Substitutions in a minibinder against ribosome-binding factor A

The target was ribosome-binding factor A from the Bacteroidota/Chlorobiota group.

Target sequence: MSIRTQKVAGLIRDYLSEPLRRIASEMSAGLITVTSVRVSDDLKIATVYLSVYGGKASAAKVLERIKDEKGRIRHSIAGKLTLRSSPDLRFFLDDTLDAMDNIQALLDKVKRDDEAAGRTPHKEETVADEDEADTLSTD

Starting binder: SRKIEILSMAIVAIRNIFHEVVGLGDVEMLYKILNVLEAVRLAVQSADDPKLNEKYFKLLKKDMEELAETYKRNGYNNPENTKAIKEVLRKLKQ

Predicted structure:
């Protein structure tokens, strides 16, 4: 990765924060976060990975809305990037938070298997967290 | 808003740390990451309840501090991740 592509990627991430915050508010989507931006070597394509977390709107619907506004967002960013031509924006969902949920499920299974076999887990696995409350709905 | 910025910075920080540690099998770090993620979820979902929201931002601060301690204690020193942790904590102290 060149220094130039890294600087452009950082600027794109910074300039995306305001329009994405507006979309999150309008859709009740919770938190939209740009987790990664990758810019092609020729600066013609910027690939933007998004996390949608903690809200009511589905991540797929949020991505659809962002794609619908892609032209407006690209024009807004183009004026700020001071490039001869602005990169085309390609938006994707970042699956890392889903991977974290999967890891939690695997760790919980290992803990149950150890308890069934009579093995005592290490101390860091005994830190109490009040996750057993059912006051919040899970679908 | 400033609260939304803090939550986004926390998500980016733990996402990047997760990629650093997931292949290493550091179960302790994974639990610290998951604790921060849960605190973020609670803070997002409590935005309309100021007392509950304040409680979950305090929880986020505690969980970020524990993540930072564990990151350092377990020998991690990636400069970008270290900076990200420090910036989240700096904003949470205000």
């Amino acid at each position: 990765m060149s220094i130039r592509t890294q600087k452009v990627a950082g600027l794109i991430r910074d300039y995306l924060s305001e329009p994405l915050r507006r979309i999150a508010s309008e859709m009740s989507a919770g938190l939209i976060t740009v987790t990664s931006v990758r810019v092609s070597d020729d600066l013609k394509i910027a690939t933007v990975y998004l996390s949608v977390y903690g809200g009511k709107a589905s991540a797929a619907k949020v991505l659809e809305r962002i794609k619908d506004e892609k032209g407006r967002i690209r024009h807004s960013i183009a004026g700020k990037l001071t490039l001869r031509s602005s990169p085309d924006l390609r938006f994707f969902l970042d699956d890392t938070l889903d991977a974290m949920d999967n890891i939690q499920a695997l760790l919980d299974k290992v803990k149950r298997d150890d308890e069934a076999a009579g093995r005592t887990p290490h101390k860091e696995e005994t830190v109490a967290d009040e996750d057993e409350a059912d006051t919040l709905s899970t679908d | 808003s400033r609260k939304i910025e803090i939550l986004s910075m926390a998500i980016v920080a733990i996402r990047n740390i997760f990629h650093e540690v997931v292949g290493l099998g550091d179960v302790e770090m994974l639990y610290k990451i998951l604790n921060v993620l849960e605190a973020v979820r609670l803070a997002v979902q409590s935005a309309d309840d100021p007392k509950l929201n304040e409680k979950y931002f305090k929880l986020l601060k505690k969980d970020m501090e524990e993540l930072a301690e564990t990151y350092k204690r377990n020998g991690y020193n990636n400069p970008e991740n270290t900076k990200a942790i420090k910036e989240v904590l700096r904003k949470l102290k205000q």

Nothing here was measured: all structures and effects on binding were computed.

The first candidate, F18L/L30F/L34V, altered binder Phe18, which lay against target Thr96, Ala99, Met100 and Ile103; Leu30, which grazed Ile103; and Leu34, which met Met100 and Gln104. Predicted affinity was far lower, and the starting design remained the template. No reliable binding mode emerged. Shrinking two side chains while enlarging another may have spoiled the fit against the target helix.

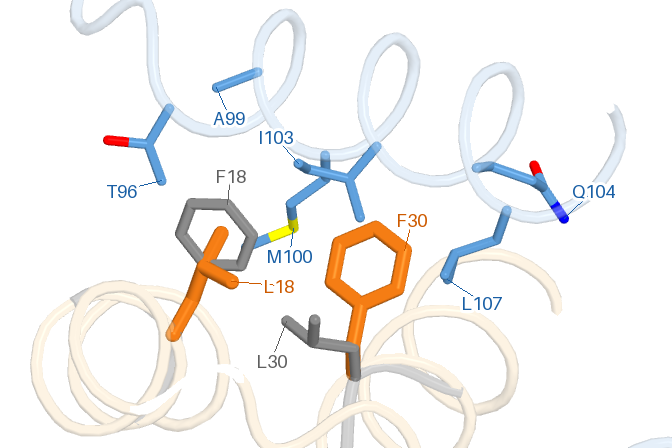
F18L and L30F overlaid on the earlier pose near target Thr96, Met100 and Ile103, with old side chains gray, new ones orange and target residues blue. Here and below, any dashes link polar atoms that lie close in one sampled model; the text counts only contacts that most of the models share.

In S8P/L37I/L42N, binder Ser8 had hydrogen-bonded to target Thr33, Leu37 had touched Tyr53, Leu97 and Met100, and Leu42 had no lasting partner. The set was predicted to destabilize the complex severely and left its arrangement uncertain. Proline lacks serine's hydroxyl and disrupts helices, making it a plausible but unproven culprit.

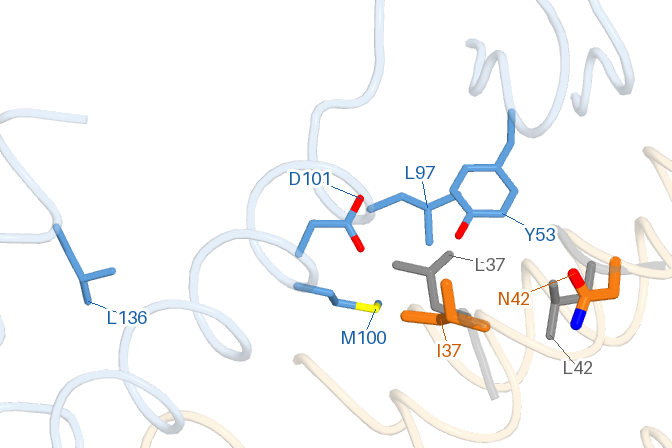
L37I and L42N, with target Tyr53, Leu97 and Met100.

I11V/R41M changed binder Ile11, which sat against target Thr33 and Leu97, and Arg41, which rested on Tyr53. It was predicted to diminish binding, and the binder could not be placed with confidence. Either valine's shorter reach or the loss of a cation beside the tyrosine ring could have contributed.

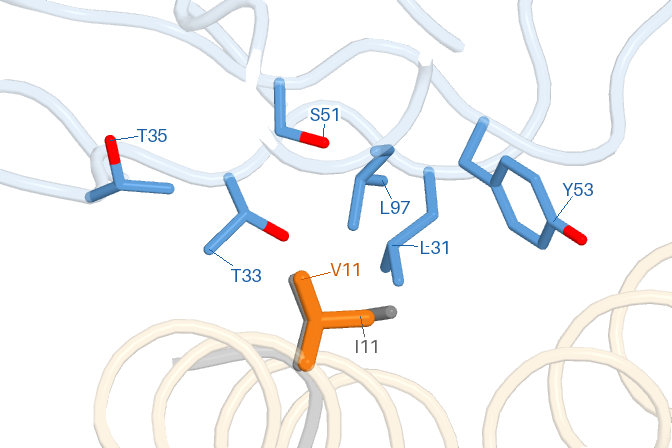
I11V, with target Thr33, Tyr53 and Leu97.

F18W enlarged the binder ring that covered the target helix from Thr96 to Ile103. Predicted affinity fell, again without a dependable pose. The indole may have been too bulky for a surface that accommodated phenylalanine.

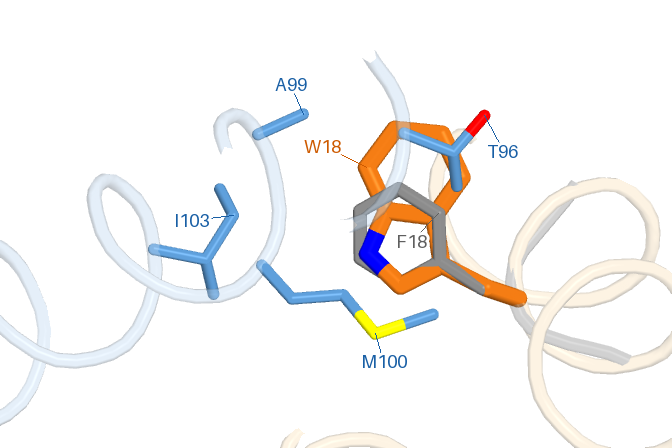
F18W overlaid on the earlier pose, with target Thr96, Ala99, Met100 and Ile103.

Y31R/K61E replaced binder Tyr31, which touched target Leu107, and Lys61, which lay on the third helix without a steady target contact. The pair was predicted to stabilize the complex greatly and became the template. The binder shifted, with Arg31 still against Leu107 and Glu61 still unengaged. Arginine may have suited the acidic residues nearby, though the two substitutions could not be credited separately.

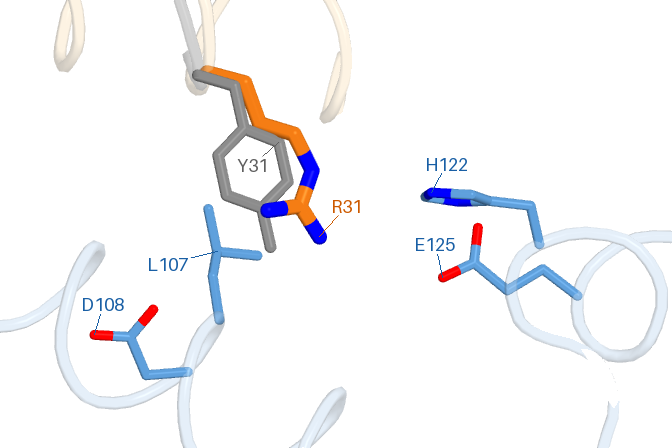
Y31R, with target Leu107, Asp108, His122 and Glu125.

L34F placed a ring where binder Leu34 now met target Met100, Ile103 and Gln104. Predicted affinity was essentially unchanged, so leucine stayed. Phenylalanine kept the same partners. Elsewhere, binder Arg15 reached target Thr35 and Arg31 formed a salt bridge with Asp108, while Ile14 lost Met100, changes that perhaps offset one another.

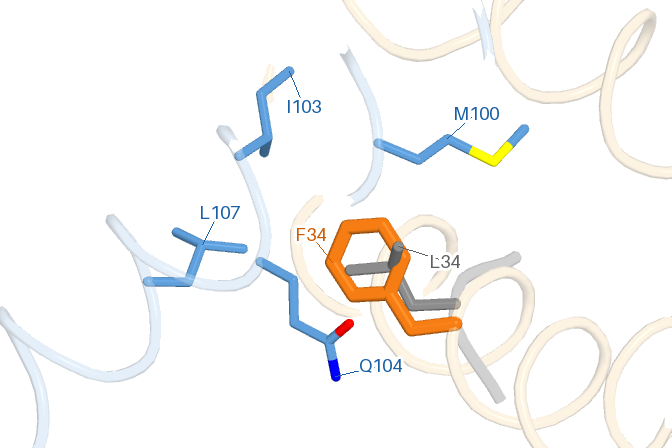
L34F, with target Met100, Ile103 and Gln104.

Binder His19, on the first helix, leaned on target Thr96 and hydrogen-bonded to it. H19R was predicted to boost binding and was carried forward. Arginine only brushed Thr96, so the contacts did not explain the gain, although its charge may have complemented the acidic target surface.

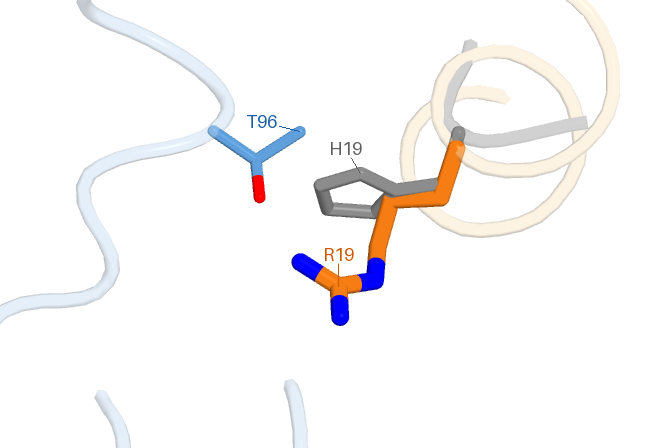
H19R, with target Thr96.

S8N lengthened the binder serine that hydrogen-bonded to Thr33 on a target strand. This candidate was predicted to destabilize the complex. Asparagine kept the bond and reached target Leu31, and binder Arg15 gained Leu97, but Val40 lost Tyr53. The larger side chain may have unsettled the second helix in this template.

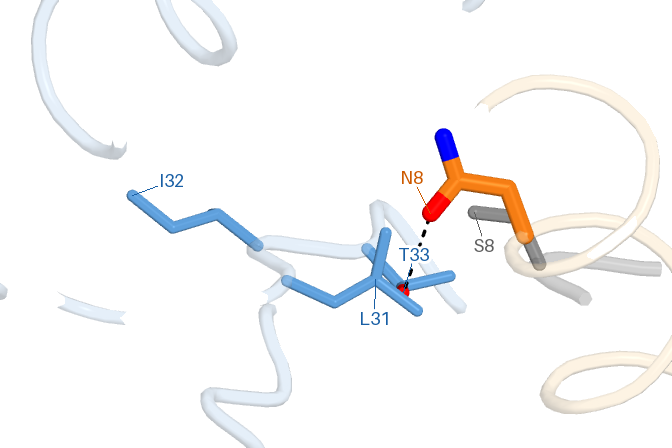
S8N, with target Leu31, Ile32 and Thr33.

With I14Y, a large aromatic replaced the binder isoleucine lying against target Met100. Predicted affinity dropped sharply. Tyrosine hardly reached Met100, and binder Ile11 traded target Leu97 for Tyr53. The ring probably could not occupy the space that the compact aliphatic side chain had filled.

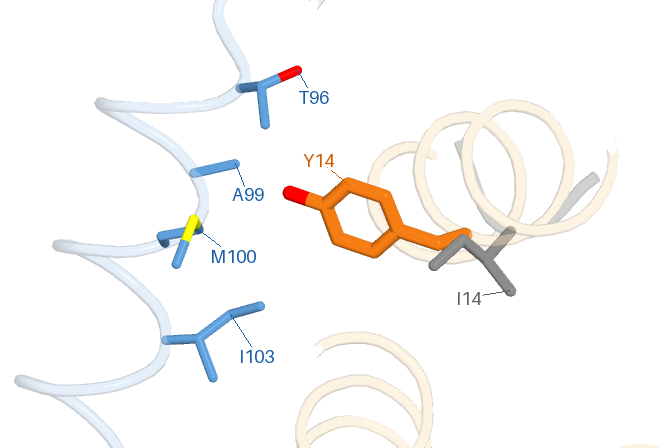
I14Y, with target Thr96, Met100 and Ile103.

S8L/R19Q/Q45Y changed binder Ser8, bonded to target Thr33; Arg19, in light contact with Thr96; and Gln45, hydrogen-bonded to the backbone of Gly54. It was predicted to diminish binding greatly and yielded no trustworthy pose. Losing polar anchors at both ends of the interface was a possible cause.

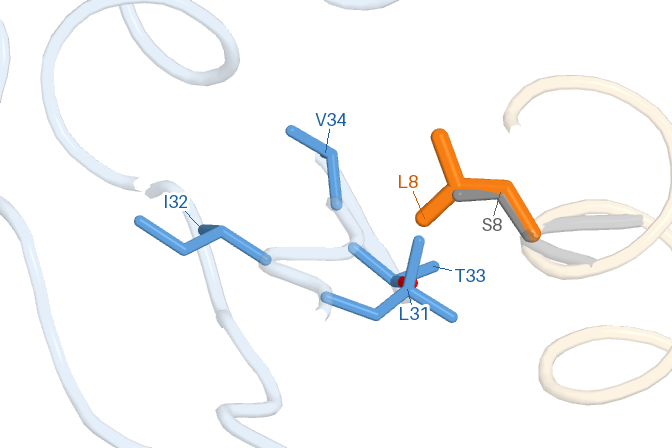
S8L overlaid on the earlier pose, with target Leu31, Thr33 and Val34.

R31L removed the charge from binder Arg31, which in this template lay against target Leu107 and Glu124. Predicted affinity was much lower. Leucine made only glancing contact with Leu107, and new contacts from binder Arg15 to target Asp94 and Leu97 did not compensate. Position 31 apparently needed length, positive charge or both.

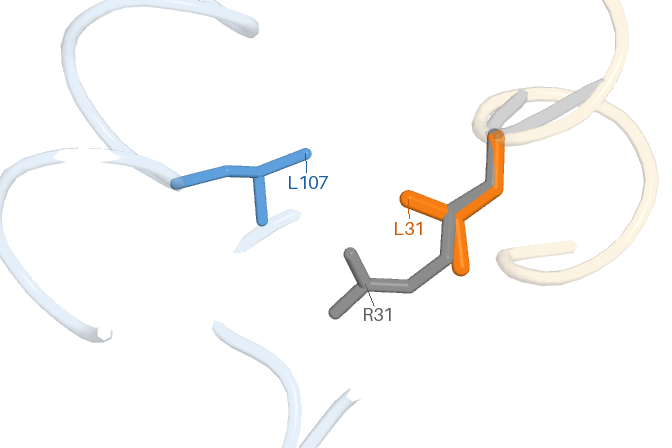
R31L, with the old binder overlaid on the new pose beside target Leu107.

R41E reversed the charge of the binder residue resting on target Tyr53. The substitution was predicted to destabilize the complex strongly. Glutamate still touched Tyr53 and even hydrogen-bonded to it, but binder Gln45 lost its bond to the Gly54 backbone. A cation probably suited the aromatic ring better, and the added hydrogen bond was a poor guide to the outcome.

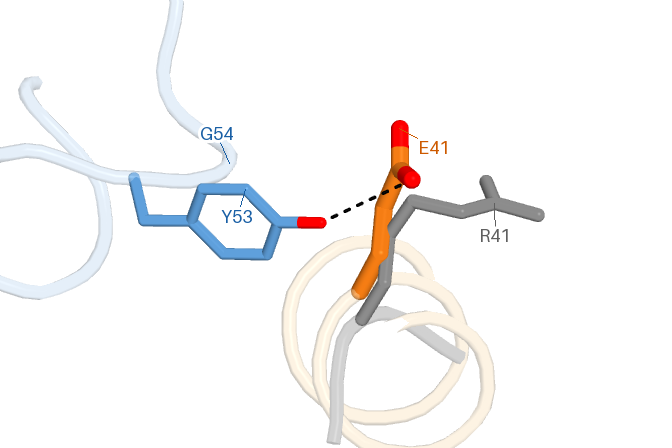
R41E, with target Tyr53 and Gly54.

S8N/R15I/T82E involved binder Ser8, bonded to target Thr33; Arg15, which touched Thr96 and formed a salt bridge with Asp94; and Thr82, on the fourth helix with no regular partner. The combination was predicted to boost binding and became the template. Ile15 settled against target Thr35, Thr96 and Leu97, while binder Arg19 took over the Asp94 salt bridge and hydrogen-bonded to Thr96. Asn8 again added target Leu31, Val40 again lost Tyr53, and Glu82 stayed unengaged. Because S8N alone had lowered predicted affinity, the likeliest explanation was nonpolar packing at 15 with the charge pairing handed to 19, though R15I was never tested alone.

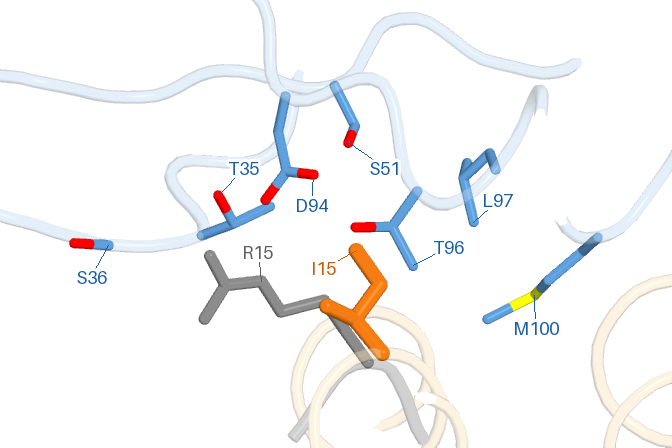
R15I, with target Thr35, Asp94, Thr96 and Leu97.

In I4F/D26T/R31H, binder Ile4 had touched target Arg21, Asp26 had sat in a loop without steady target contact, and Arg31 had lain on Leu107. Predicted affinity was far lower. Phe4 retained Arg21 and Thr26 found no partner, while His31 scarcely reached Leu107. This echoed R31L and suggested that a shorter, largely uncharged residue was again a poor replacement, though the other substitutions may have contributed.

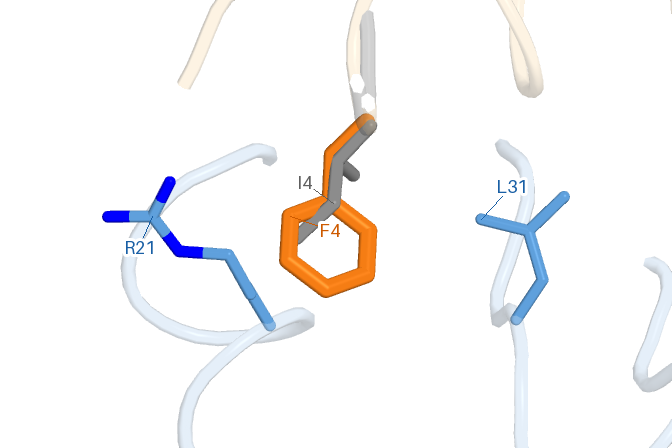
I4F, with the old binder overlaid on the new pose near target Arg21 and Leu31.

L37K introduced a charge where binder Leu37 contacted target Tyr53, Leu97 and Met100. It was predicted to stabilize the complex and was adopted. Lysine kept these partners and added a salt bridge to Asp101 and a backbone hydrogen bond with Tyr53. Binder Ile11 and Val40 also came against Tyr53. The lysine's methylenes probably stood in for leucine while its amine reached the acid bordering the patch.

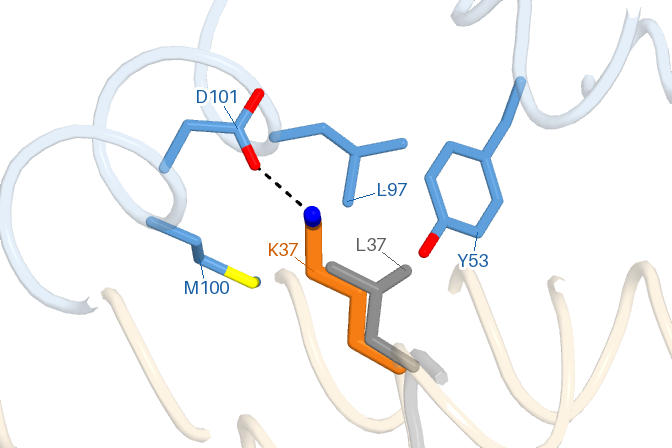
L37K, with target Tyr53, Leu97, Met100 and Asp101.

I15L/F18K altered binder Ile15, on target Thr35, Thr96 and Leu97, and Phe18, on Thr96, Ala99, Met100 and Ile103. The pair was predicted to diminish binding. Leu15 preserved its contacts, but Lys18 lost Ala99 and Ile103. Binder Ile14 also left Met100, and Arg19 gave up its bonds to Asp94 and Thr96. Lysine was the more likely cause, since it covered less of this nonpolar surface and, unlike Lys37, found no acidic partner.

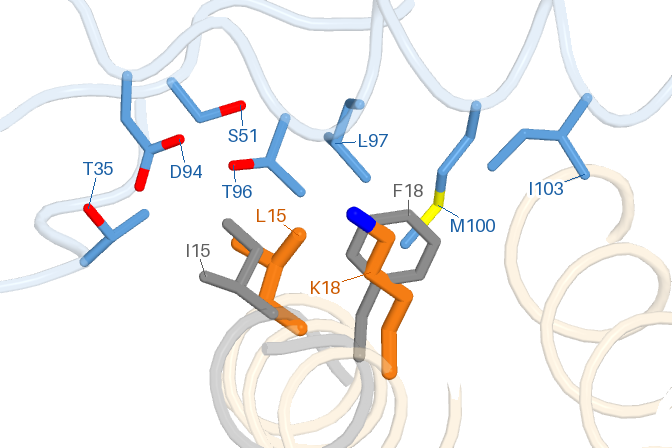
I15L and F18K, with target Thr35, Thr96, Met100 and Ile103.

N8S restored serine where binder Asn8 touched target Leu31 and hydrogen-bonded to Thr33. Predicted affinity barely moved, and the template kept asparagine. Serine retained the bond but not the Leu31 contact, which suggested that this contact added little and that S8N had been a passenger in the earlier triple substitution.

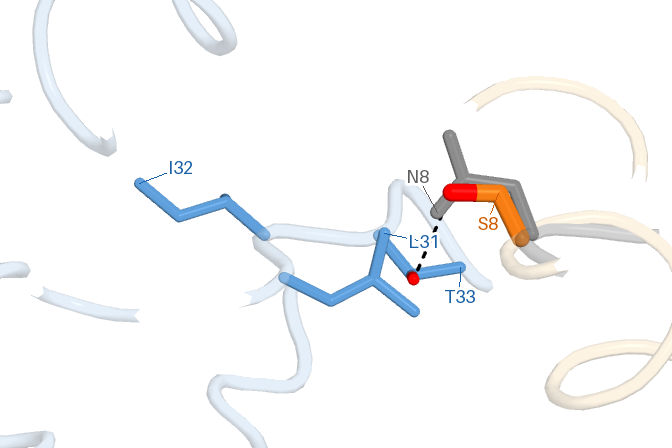
N8S, with target Leu31, Ile32 and Thr33.

I11H/F18L/K37R changed binder Ile11, against target Thr33, Tyr53 and Leu97; Phe18, on the helix around Met100; and Lys37, which spanned Tyr53, Leu97, Met100 and Asp101. The candidate was predicted to destabilize the complex severely. His11 hydrogen-bonded to Thr33 and touched target Leu31, Leu18 lost Ala99, and Arg37 kept the salt bridge. Binder positions 11, 15 and 37 all lost target Leu97, so uncovering this nonpolar residue probably mattered, though no single substitution could be blamed.

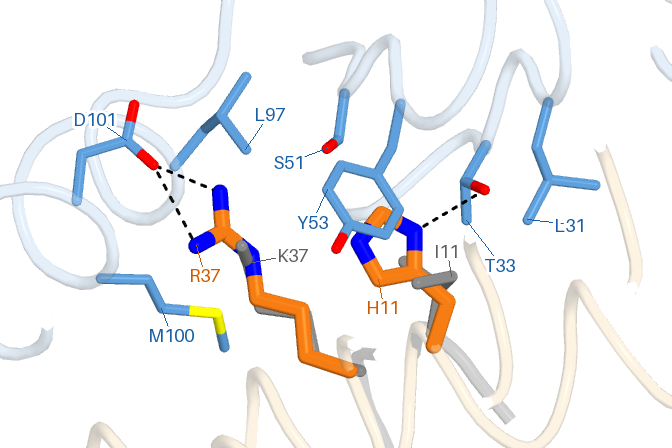
K37R and I11H, with target Thr33, Tyr53, Leu97 and Asp101.

The best design was the template that emerged from L37K. It carried S8N/R15I/H19R/Y31R/L37K/K61E/T82E, with a confidently modelled interface and far higher predicted affinity than the start.

Final binder: SRKIEILNMAIVAIINIFREVVGLGDVEMLRKILNVKEAVRLAVQSADDPKLNEKYFKLLEKDMEELAETYKRNGYNNPENEKAIKEVLRKLKQ

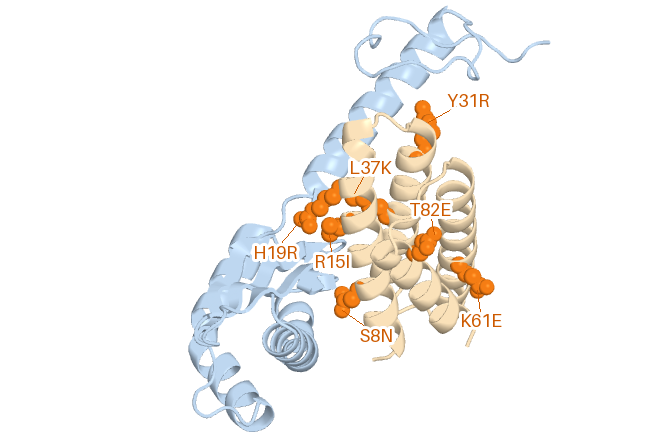
The final complex, with the target pale blue, the binder pale orange and side chains that differ from the start as orange spheres.

The predictions favored a nonpolar center, with binder Ile11 and Ile15 covering target Leu97, and Ile14, Phe18 and Leu34 gathered around Met100. Phenylalanine was also tolerated at 34, and either serine or asparagine could supply the hydrogen bond from position 8 to target Thr33 in the final template. Around this center they favored long, positively charged binder side chains: Arg19 by target Asp94, Arg31 along Leu107, Lys37 reaching Asp101 and Arg41 on Tyr53.

They argued against tyrosine at binder position 14, tryptophan at 18, a short neutral residue at 31 and an acid at 41. Every candidate that replaced Phe18 or Ile11 had lower predicted affinity, though most carried other substitutions too. New hydrogen bonds were not enough when they came at the expense of packing or a favorable charge.